The binder covered a surface formed by a short strand, its flanking loops and neighbouring helices on the high frequency lysogenization protein HflD homolog from Shewanella amazonensis.

Target sequence: MSQMQARTMAFAGILQALAQVQYIARHGDSDTDAMAASFNTIMVTNPEQPEDVYADKDQLRVGYKWILNQLGDGESKDVEMTRYLVGLLALERKLSRSNAALGMLSERINQIHRQLNHFAITDEQVIANLASIYSDIISNLGPKLQITGNPNVLQRPLVQQKIRALLLAAMRSAVLWRQLGGKRRHLVFARKAIVDTAKKNLTL

Starting 82-residue minibinder: GIEKLIRKLQNHVAERVGEPGVPNEDIKEEVIEIVRDFLKHYPLDFEVEVVRNPEKNRVTAYIYIYKDGEQVGLIIIPILQV

Structure prediction before any mutation:
């Protein structure tokens, strides 16, 4: 897999997680398989190859479709998704500069491996722990993300936990994207290469 | 009708509020500017109230829409701060 292909895969992982944040904030419903796909990326800390982070290729296709929507030539770009992405990448930049935050994140993720001996990755206790990692380490690095949605849905504690856990998964993919050479300027000045790569992955 | 316009405005604000880089204390002014721009060609007035609940990690914008001094709409925009 080329570096461009791996980089675009990580970017698809970001959008696949953010799409769930958007959907859950609006509807309160969550897809267990989609959440598991995102949460499992957090647990892959030492992949031999970047593609090993993304075991569920069907769920990753959702991310590739979002790449076409956000970076393609169409007129229906989602402003809310862009707002979430830009905010997330700003937090990732802060994370990348903090060895203390990275160390705490690594330690906390290792503790979840032990929890998984007794619980499924989408068990409410695991979701709560993932959410607390985001709140304790990521949310405090910079300006908080402002998530909008349905008033009756957003007040629910489990919905808030799922959103935070999914933002942690999006952050995991954002870290990988940066490590693979991803830059914000690529989203403005190199869209065609990213879109062409996403199209190839959707036609396979 | 007015109900369709209010639904469009609600979606418009929800998509745009909380732009990265806007300080938390400026959210009210941000909402005002978004609504003002959307309504600039409509014979409608509006007022914005922002209620903060830091214990619940929430900010809620209330947007009151008036025509000829009569309230014709209320838009509620909840914001979860994560």
């Amino acid at each position: 897999m080329s570096q461009m292909q791996a980089r675009t895969m990580a970017f698809a992982g970001i959008l696949q997680a953010l799409a769930q944040v958007q959907y859950i904030a609006r509807h309160g419903d969550s897809d267990t398989d989609a959440m598991a796909a995102s949460f499992n990326t957090i647990m892959v800390t030492n992949p031999e190859q970047p593609e090993d982070v993304y075991a569920d290729k069907d769920q990753l296709r959702v991310g590739y479709k979002w790449i076409l929507n956000q970076l393609g030539d169409g007129e229906s770009k989602d402003v809310e998704m862009t707002r979430y992405l830009v905010g997330l990448l700003a937090l990732e930049r802060k994370l990348s500069r903090s060895n203390a935050a990275l160390g705490m994140l690594s330690e906390r993720i290792n503790q979840i491996h032990r929890q998984l001996n007794h619980f499924a990755i989408t068990d409410e206790q695991v979701i709560a722990n993932l959410a607390s990692i985001y709140s304790d380490i990521i949310s405090n690095l910079g300006p908080k993300l402002q998530i909008t949605g349905n008033p009756n849905v957003l007040q629910r504690p489990l919905v808030q936990q799922k959103i935070r856990a999914l933002l942690l998964a999006a952050m995991r993919s954002a870290v990988l994207w940066r490590q693979l050479g991803g830059k914000r300027r690529h989203l403005v000045f190199a869209r065609k290469a990213i879109v062409d790569t996403a199209k190839k992955n959707l036609t396979l | 009708g007015i109900e369709k316009l209010i639904r469009k405005l609600q979606n418009h604000v929800a998509e745009r509020v909380g732009e990265p880089g806007v300080p938390n204390e400026d959210i009210k002014e941000e909402v005002i500017e978004i609504v003002r721009d959307f309504l600039k060609h409509y014979p409608l007035d509006f007022e914005v109230e922002v209620v903060r609940n830091p214990e619940k990690n929430r900010v809620t914008a209330y947007i009151y829409i008036y025509k000829d001094g009569e309230q014709v709409g209320l838009i509620i925009i909840p914001i979860l701060q994560v």

The binder's third strand paired with target Leu145 and Ile147, while its first helix lay against target Val79, Glu80 and Arg83. All structures and binding effects here, however plausible, were computed and not measured.

## Round 1

Ile79Leu, in the binder's third strand, sent computed binding down. Isoleucine had packed against target Gln146; leucine met target Thr148 instead, and binder Gln81 lost its packing against target Lys144 and Gln146. A beta-branched side chain, generally suited to strands, may hold this segment better.

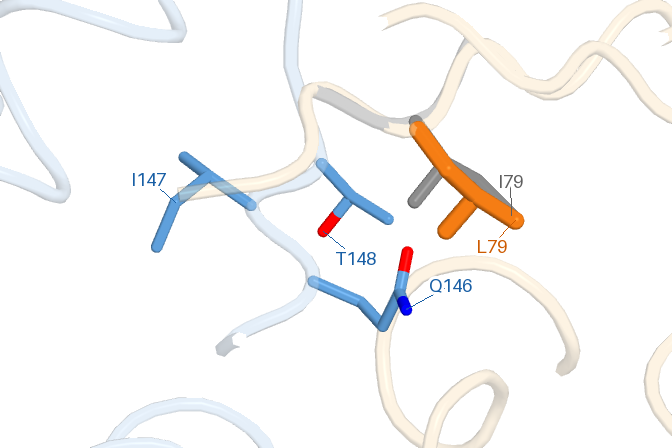
Binder Ile79Leu, with the old side chain gray, the new one orange, and target Gln146, Ile147 and Thr148 blue. The close-ups each come from a single predicted structure, whose polar contacts are dashed; the text follows the consensus of the predictions, so the two can differ.

## Round 2

With Glu15Leu + Gly18Ala + Pro20Lys + Ile79Val, computed binding fell sharply. Binder Glu15 had touched target Glu80 and Arg83, and loop residue Pro20 had rested on target Arg83, Val86 and Gly87. The mutant could not be placed reliably, and no single mutation could be blamed.

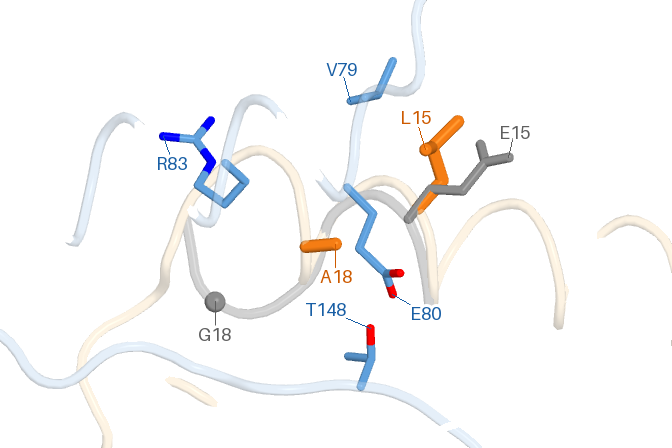
Gly18Ala and Glu15Leu near target Val79, Glu80, Arg83 and Thr148, with the old binder overlaid on the new pose.

## Round 3

Asn57Gly, in the second strand, left computed binding about level. Asparagine had only grazed target Arg164 and glycine made no lasting contact, suggesting that the side chain contributed little. The mutation was not kept.

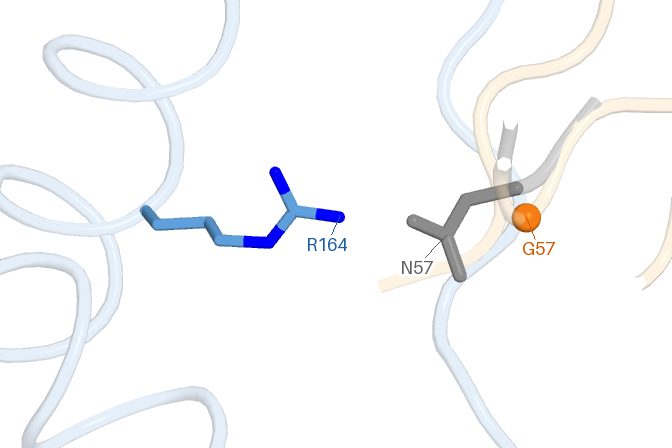
Asn57Gly beside target Arg164.

## Round 4

Val17Ala + Gly18Ala + Tyr42Leu + Arg58Met made little difference to computed binding, and the baseline stood. Binder Ala18 gained packing against target Gln146, and position 58 switched from target Gln155 to Leu154. The first helix lost its backbone hydrogen bonds to target Arg83 and Thr148, so gains and losses may have cancelled.

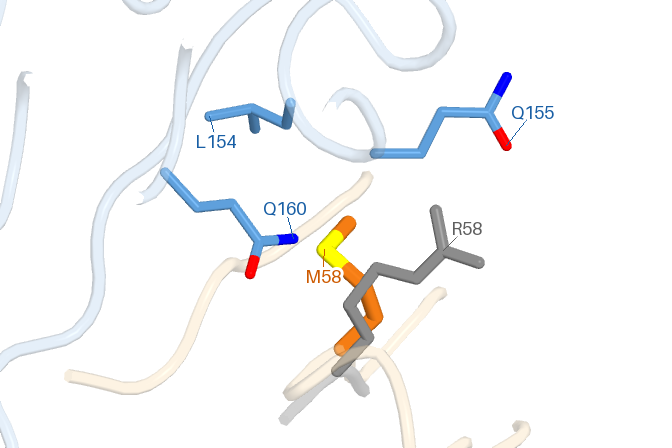
Arg58Met with target Leu154, Gln155 and Gln160.

## Round 5

Computed binding went down with Asn57Lys. In place of a glancing contact with target Arg164, lysine put a positive charge near target Lys144, making repulsion a likely cause.

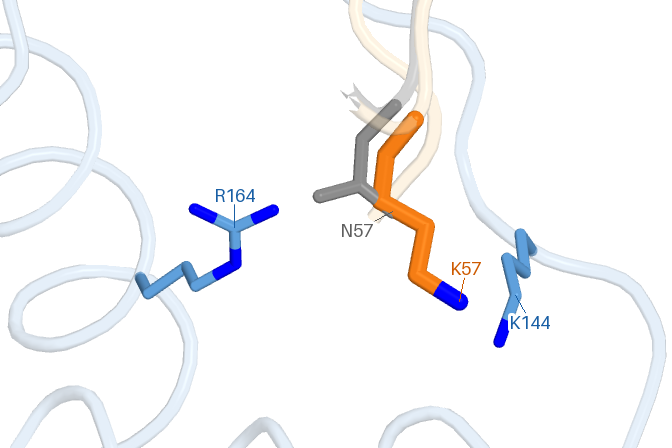
Asn57Lys with target Lys144 and Arg164.

## Round 6

Arg52Glu, a charge reversal in the first strand, lowered computed binding. Neither residue made steady contact with the target. Binder Pro78 and Gln81 lost packing against target Leu154 and Gln146 respectively, hinting at an indirect effect.

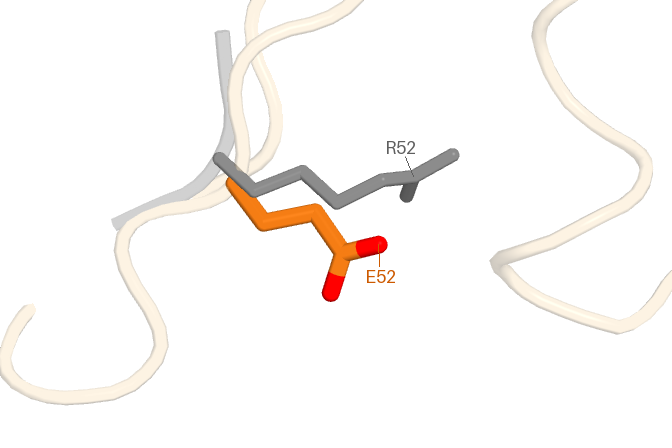
Arg52Glu, with no target residue close enough to show.

## Round 7

After Asn57Asp, computed binding dipped slightly. Aspartate only brushed target Gln160 and Arg164, forming no salt bridge despite its opposite charge to the arginine. Binder Gln81 lost packing against target Lys144 and Gln146, which may have outweighed gains elsewhere.

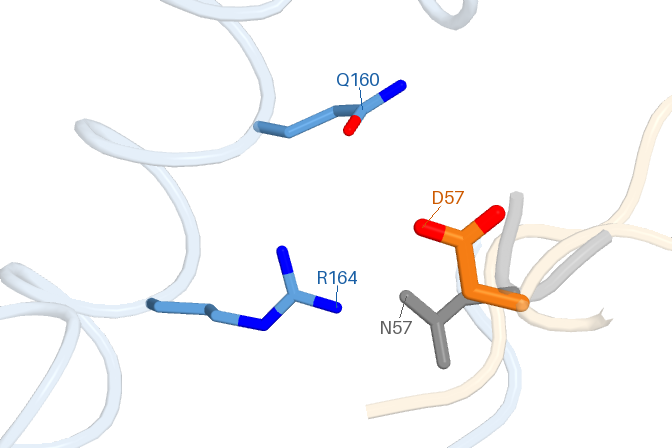
Asn57Asp with target Gln160 and Arg164.

## Round 8

Val17Glu + Gly18Tyr + Gln81Ile + Val82Tyr drove computed binding far down, leaving no trustworthy pose. Binder Gln81 had hydrogen-bonded to target Gln146, and Val82 had nestled among target Leu145, Ile147, Arg164 and Leu167. Isoleucine's side chain cannot make that bond and tyrosine may be too large, but neither mutation was tested alone.

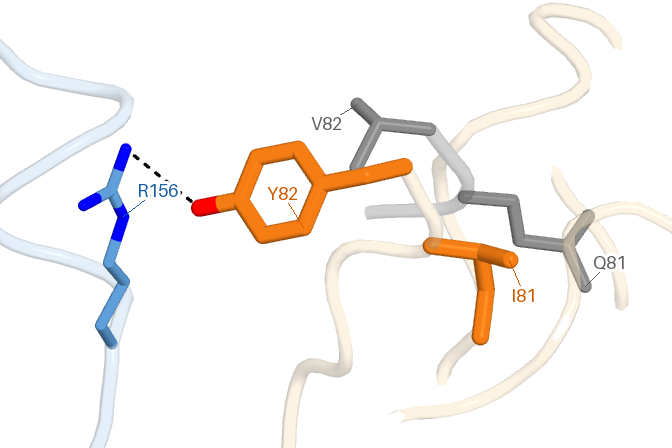
Val82Tyr and Gln81Ile with target Arg156, the old binder overlaid on the new pose.

## Round 9

Val51Glu nudged computed binding up and entered the baseline. This first-strand position had no steady target contact before or after, so the contacts did not explain the slight gain.

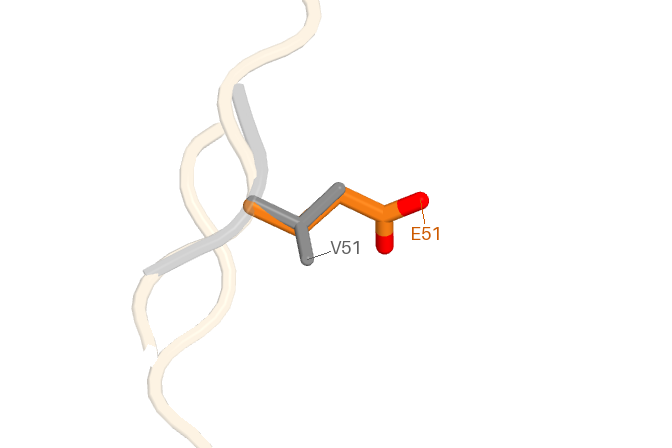
Val51Glu, with no target residue close enough to show.

## Round 10

Computed binding went up with Glu15Asn, in the first helix, and the mutation was kept. Glutamate had packed against target Glu80 and made a backbone hydrogen bond with target Arg83, which asparagine merely skimmed. The helix lost other backbone hydrogen bonds, but binder Gln10 and Asn11 settled against target Thr148 and Val79 respectively. Removing a long acidic side chain from beside target Glu80 may have let the helix sit better.

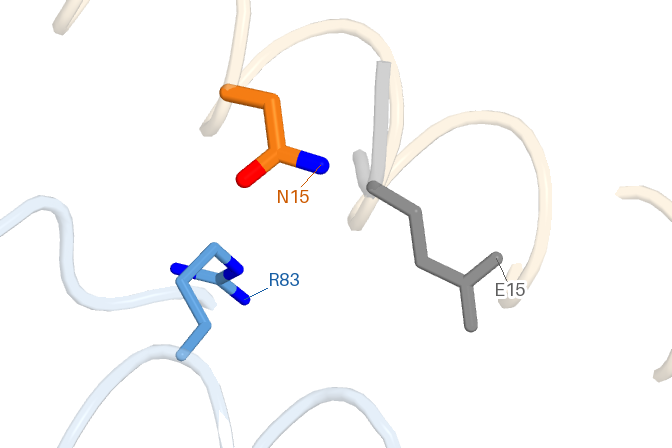
Glu15Asn beside target Arg83, with the old binder overlaid on the new pose.

## Round 11

Asn15Asp held computed binding roughly steady and was not adopted. Both residues only grazed target Arg83. Since the negative charge returned without clear cost, glutamate's length probably mattered more than charge alone.

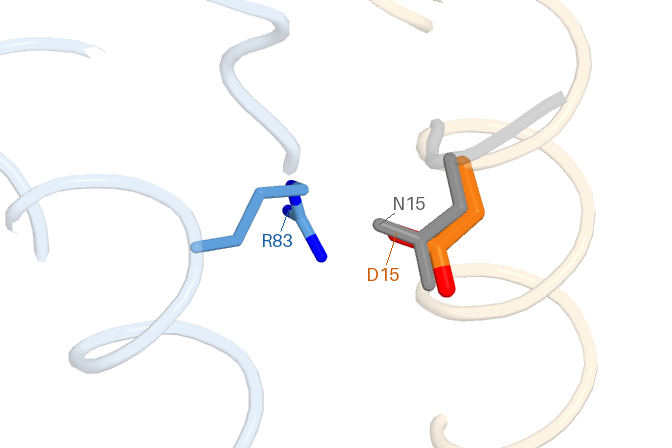
Asn15Asp beside target Arg83.

## Round 12

Computed binding dropped steeply with Ala14Ser + Gly18Thr + Pro78Leu + Gln81Asn. In the baseline, binder Ala14 lay against target Arg83, Pro78 against target Pro151 and Leu154, and Gln81 hydrogen-bonded to target Gln146. Disturbing helix and strand together may have been too much, though no dependable pose emerged to show how.

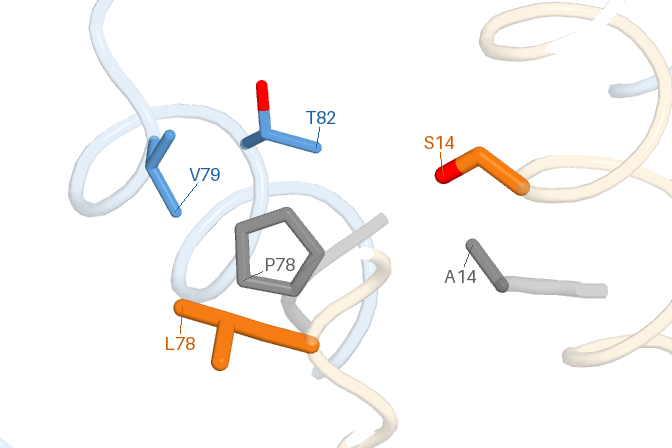
Pro78Leu and Ala14Ser with target Val79 and Thr82, the old binder overlaid on the new pose.

## Round 13

Arg58Met, now alone, brought computed binding down slightly. This second-strand arginine had packed against target Gln155 and hydrogen-bonded to its backbone. Methionine reached target Leu154 instead, and binder Asn11 lost its contacts with target Val79 and Arg83. The nonpolar packing, even with new hydrogen bonds from binder Lys56, apparently did not quite compensate.

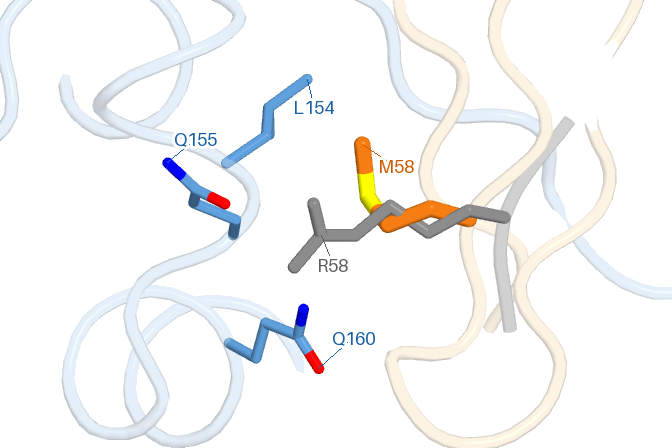
Arg58Met with target Leu154, Gln155 and Gln160.

## Round 14

Val82Phe, at the binder's C terminus, reduced computed binding. Phenylalanine kept the backbone pairing with target Leu145 and reached target Gln160 and Ile163, but lost packing against Leu145 and a backbone hydrogen bond with target Ser139. Binder Asn11 again lost its contacts. The ring may have been too bulky to fit without shifting the binder.

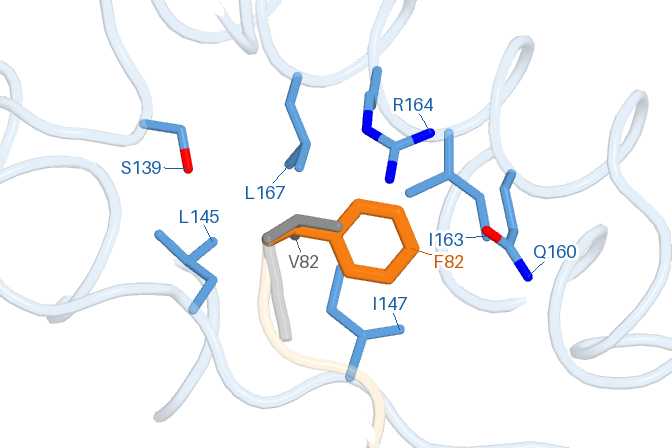
Val82Phe among target Ser139, Leu145, Ile147, Gln160, Ile163, Arg164 and Leu167.

## Round 15

With Asn15Glu + Glu29Arg + Arg58Met + Gln71Glu, computed binding went down. Methionine again traded target Gln155 for Leu154, while the other new residues made no steady target contact. Binder Glu15 and Met58 had each fared worse in single comparisons, so both were plausible contributors.

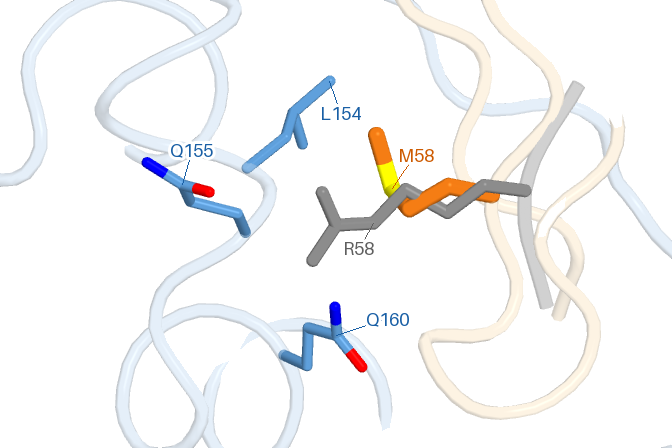
Arg58Met near target Leu154, Gln155 and Gln160.

## Round 16

Val17Leu + Asn57Glu + Ile76Val + Val82Ile produced a large fall in computed binding. Binder Ile76 had rested on target Pro151, and Val82 had occupied the pocket around target Leu145 and Leu167. Crowding there was possible, but four mutations and an uncertain pose left the cause open.

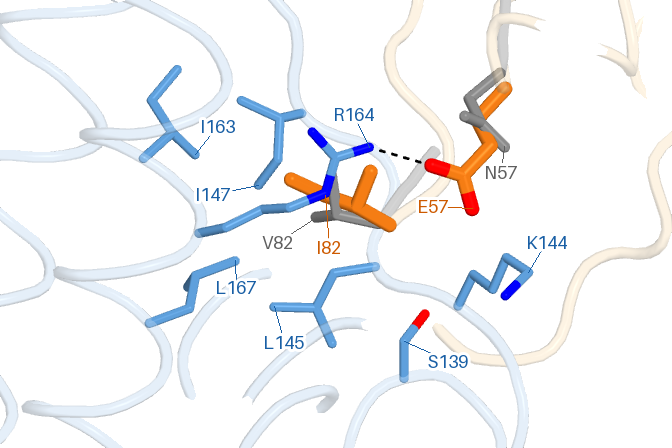
Val82Ile and Asn57Glu with target Ser139, Lys144, Leu145, Ile147, Ile163, Arg164 and Leu167.

## Round 17

Computed binding declined with Ile76Phe, in the third strand. Both side chains packed against target Pro151, but binder Pro78 lost its contact with target Leu154. The larger ring may have displaced the strand, at a cost not repaid by a new hydrogen bond from binder Gln10 to the backbone of target Gly149.

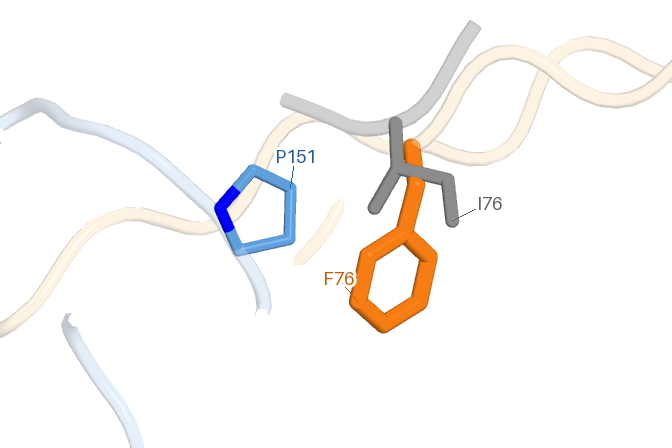
Ile76Phe beside target Pro151.

## Round 18

Gln10Asp + Pro23Asp + Thr60Asp + Ile79Val raised computed binding slightly and became the baseline. Binder Asp10 retained packing against target Thr148, despite lying near the like-charged target Glu80, and binder Val79, still beta-branched, stayed against target Gln146. Binder Asp23 and Asp60 made no steady target contact, while Arg58 gained a hydrogen bond to the backbone of target Pro151. No one mutation could be credited.

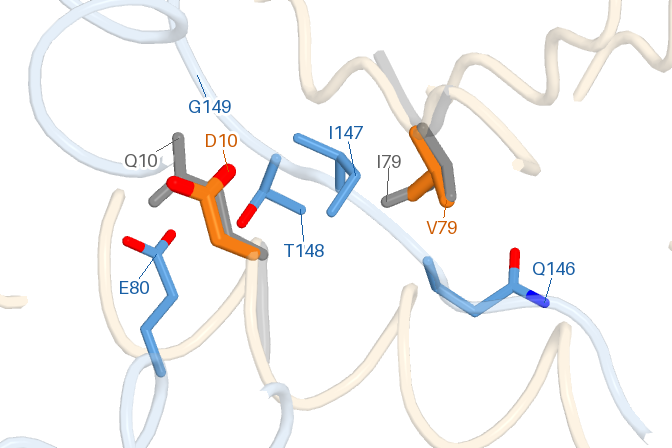
Gln10Asp and Ile79Val with target Glu80, Gln146, Ile147, Thr148 and Gly149.

## The resulting design

The best design carried Gln10Asp + Glu15Asn + Pro23Asp + Val51Glu + Thr60Asp + Ile79Val. Its computed binding was far above that of the start, and its interface was predicted with confidence.

Final sequence: GIEKLIRKLDNHVANRVGEPGVDNEDIKEEVIEIVRDFLKHYPLDFEVEVERNPEKNRVDAYIYIYKDGEQVGLIIIPVLQV

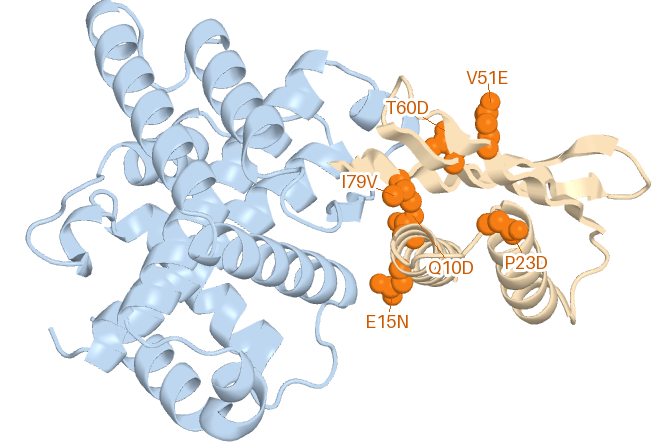
The final complex, with the target pale blue, the binder pale orange and side chains that differ from the start as orange spheres.

## What this target wants

The predictions favored a binder anchored by its third strand, with the backbones of Leu80 and Val82 paired to target Ile147 and Leu145. Along that strand they favored compact nonpolar residues: Ile76 and Pro78 over target Pro151, isoleucine or valine at 79, and valine at 82. Binder Gln81 added a hydrogen bond to target Gln146, and Arg58 one to the target backbone. In the first helix, Asn11 and Ala14 engaged target Arg83, and position 15 did best with a short polar residue, asparagine or aspartate.

The predictions argued against phenylalanine at binder position 76 or 82, leucine at 79, lysine at 57, glutamate at 15 or 52 and, more mildly, methionine at 58 or aspartate at 57. Every steep fall in computed binding came from changing several interface residues at once.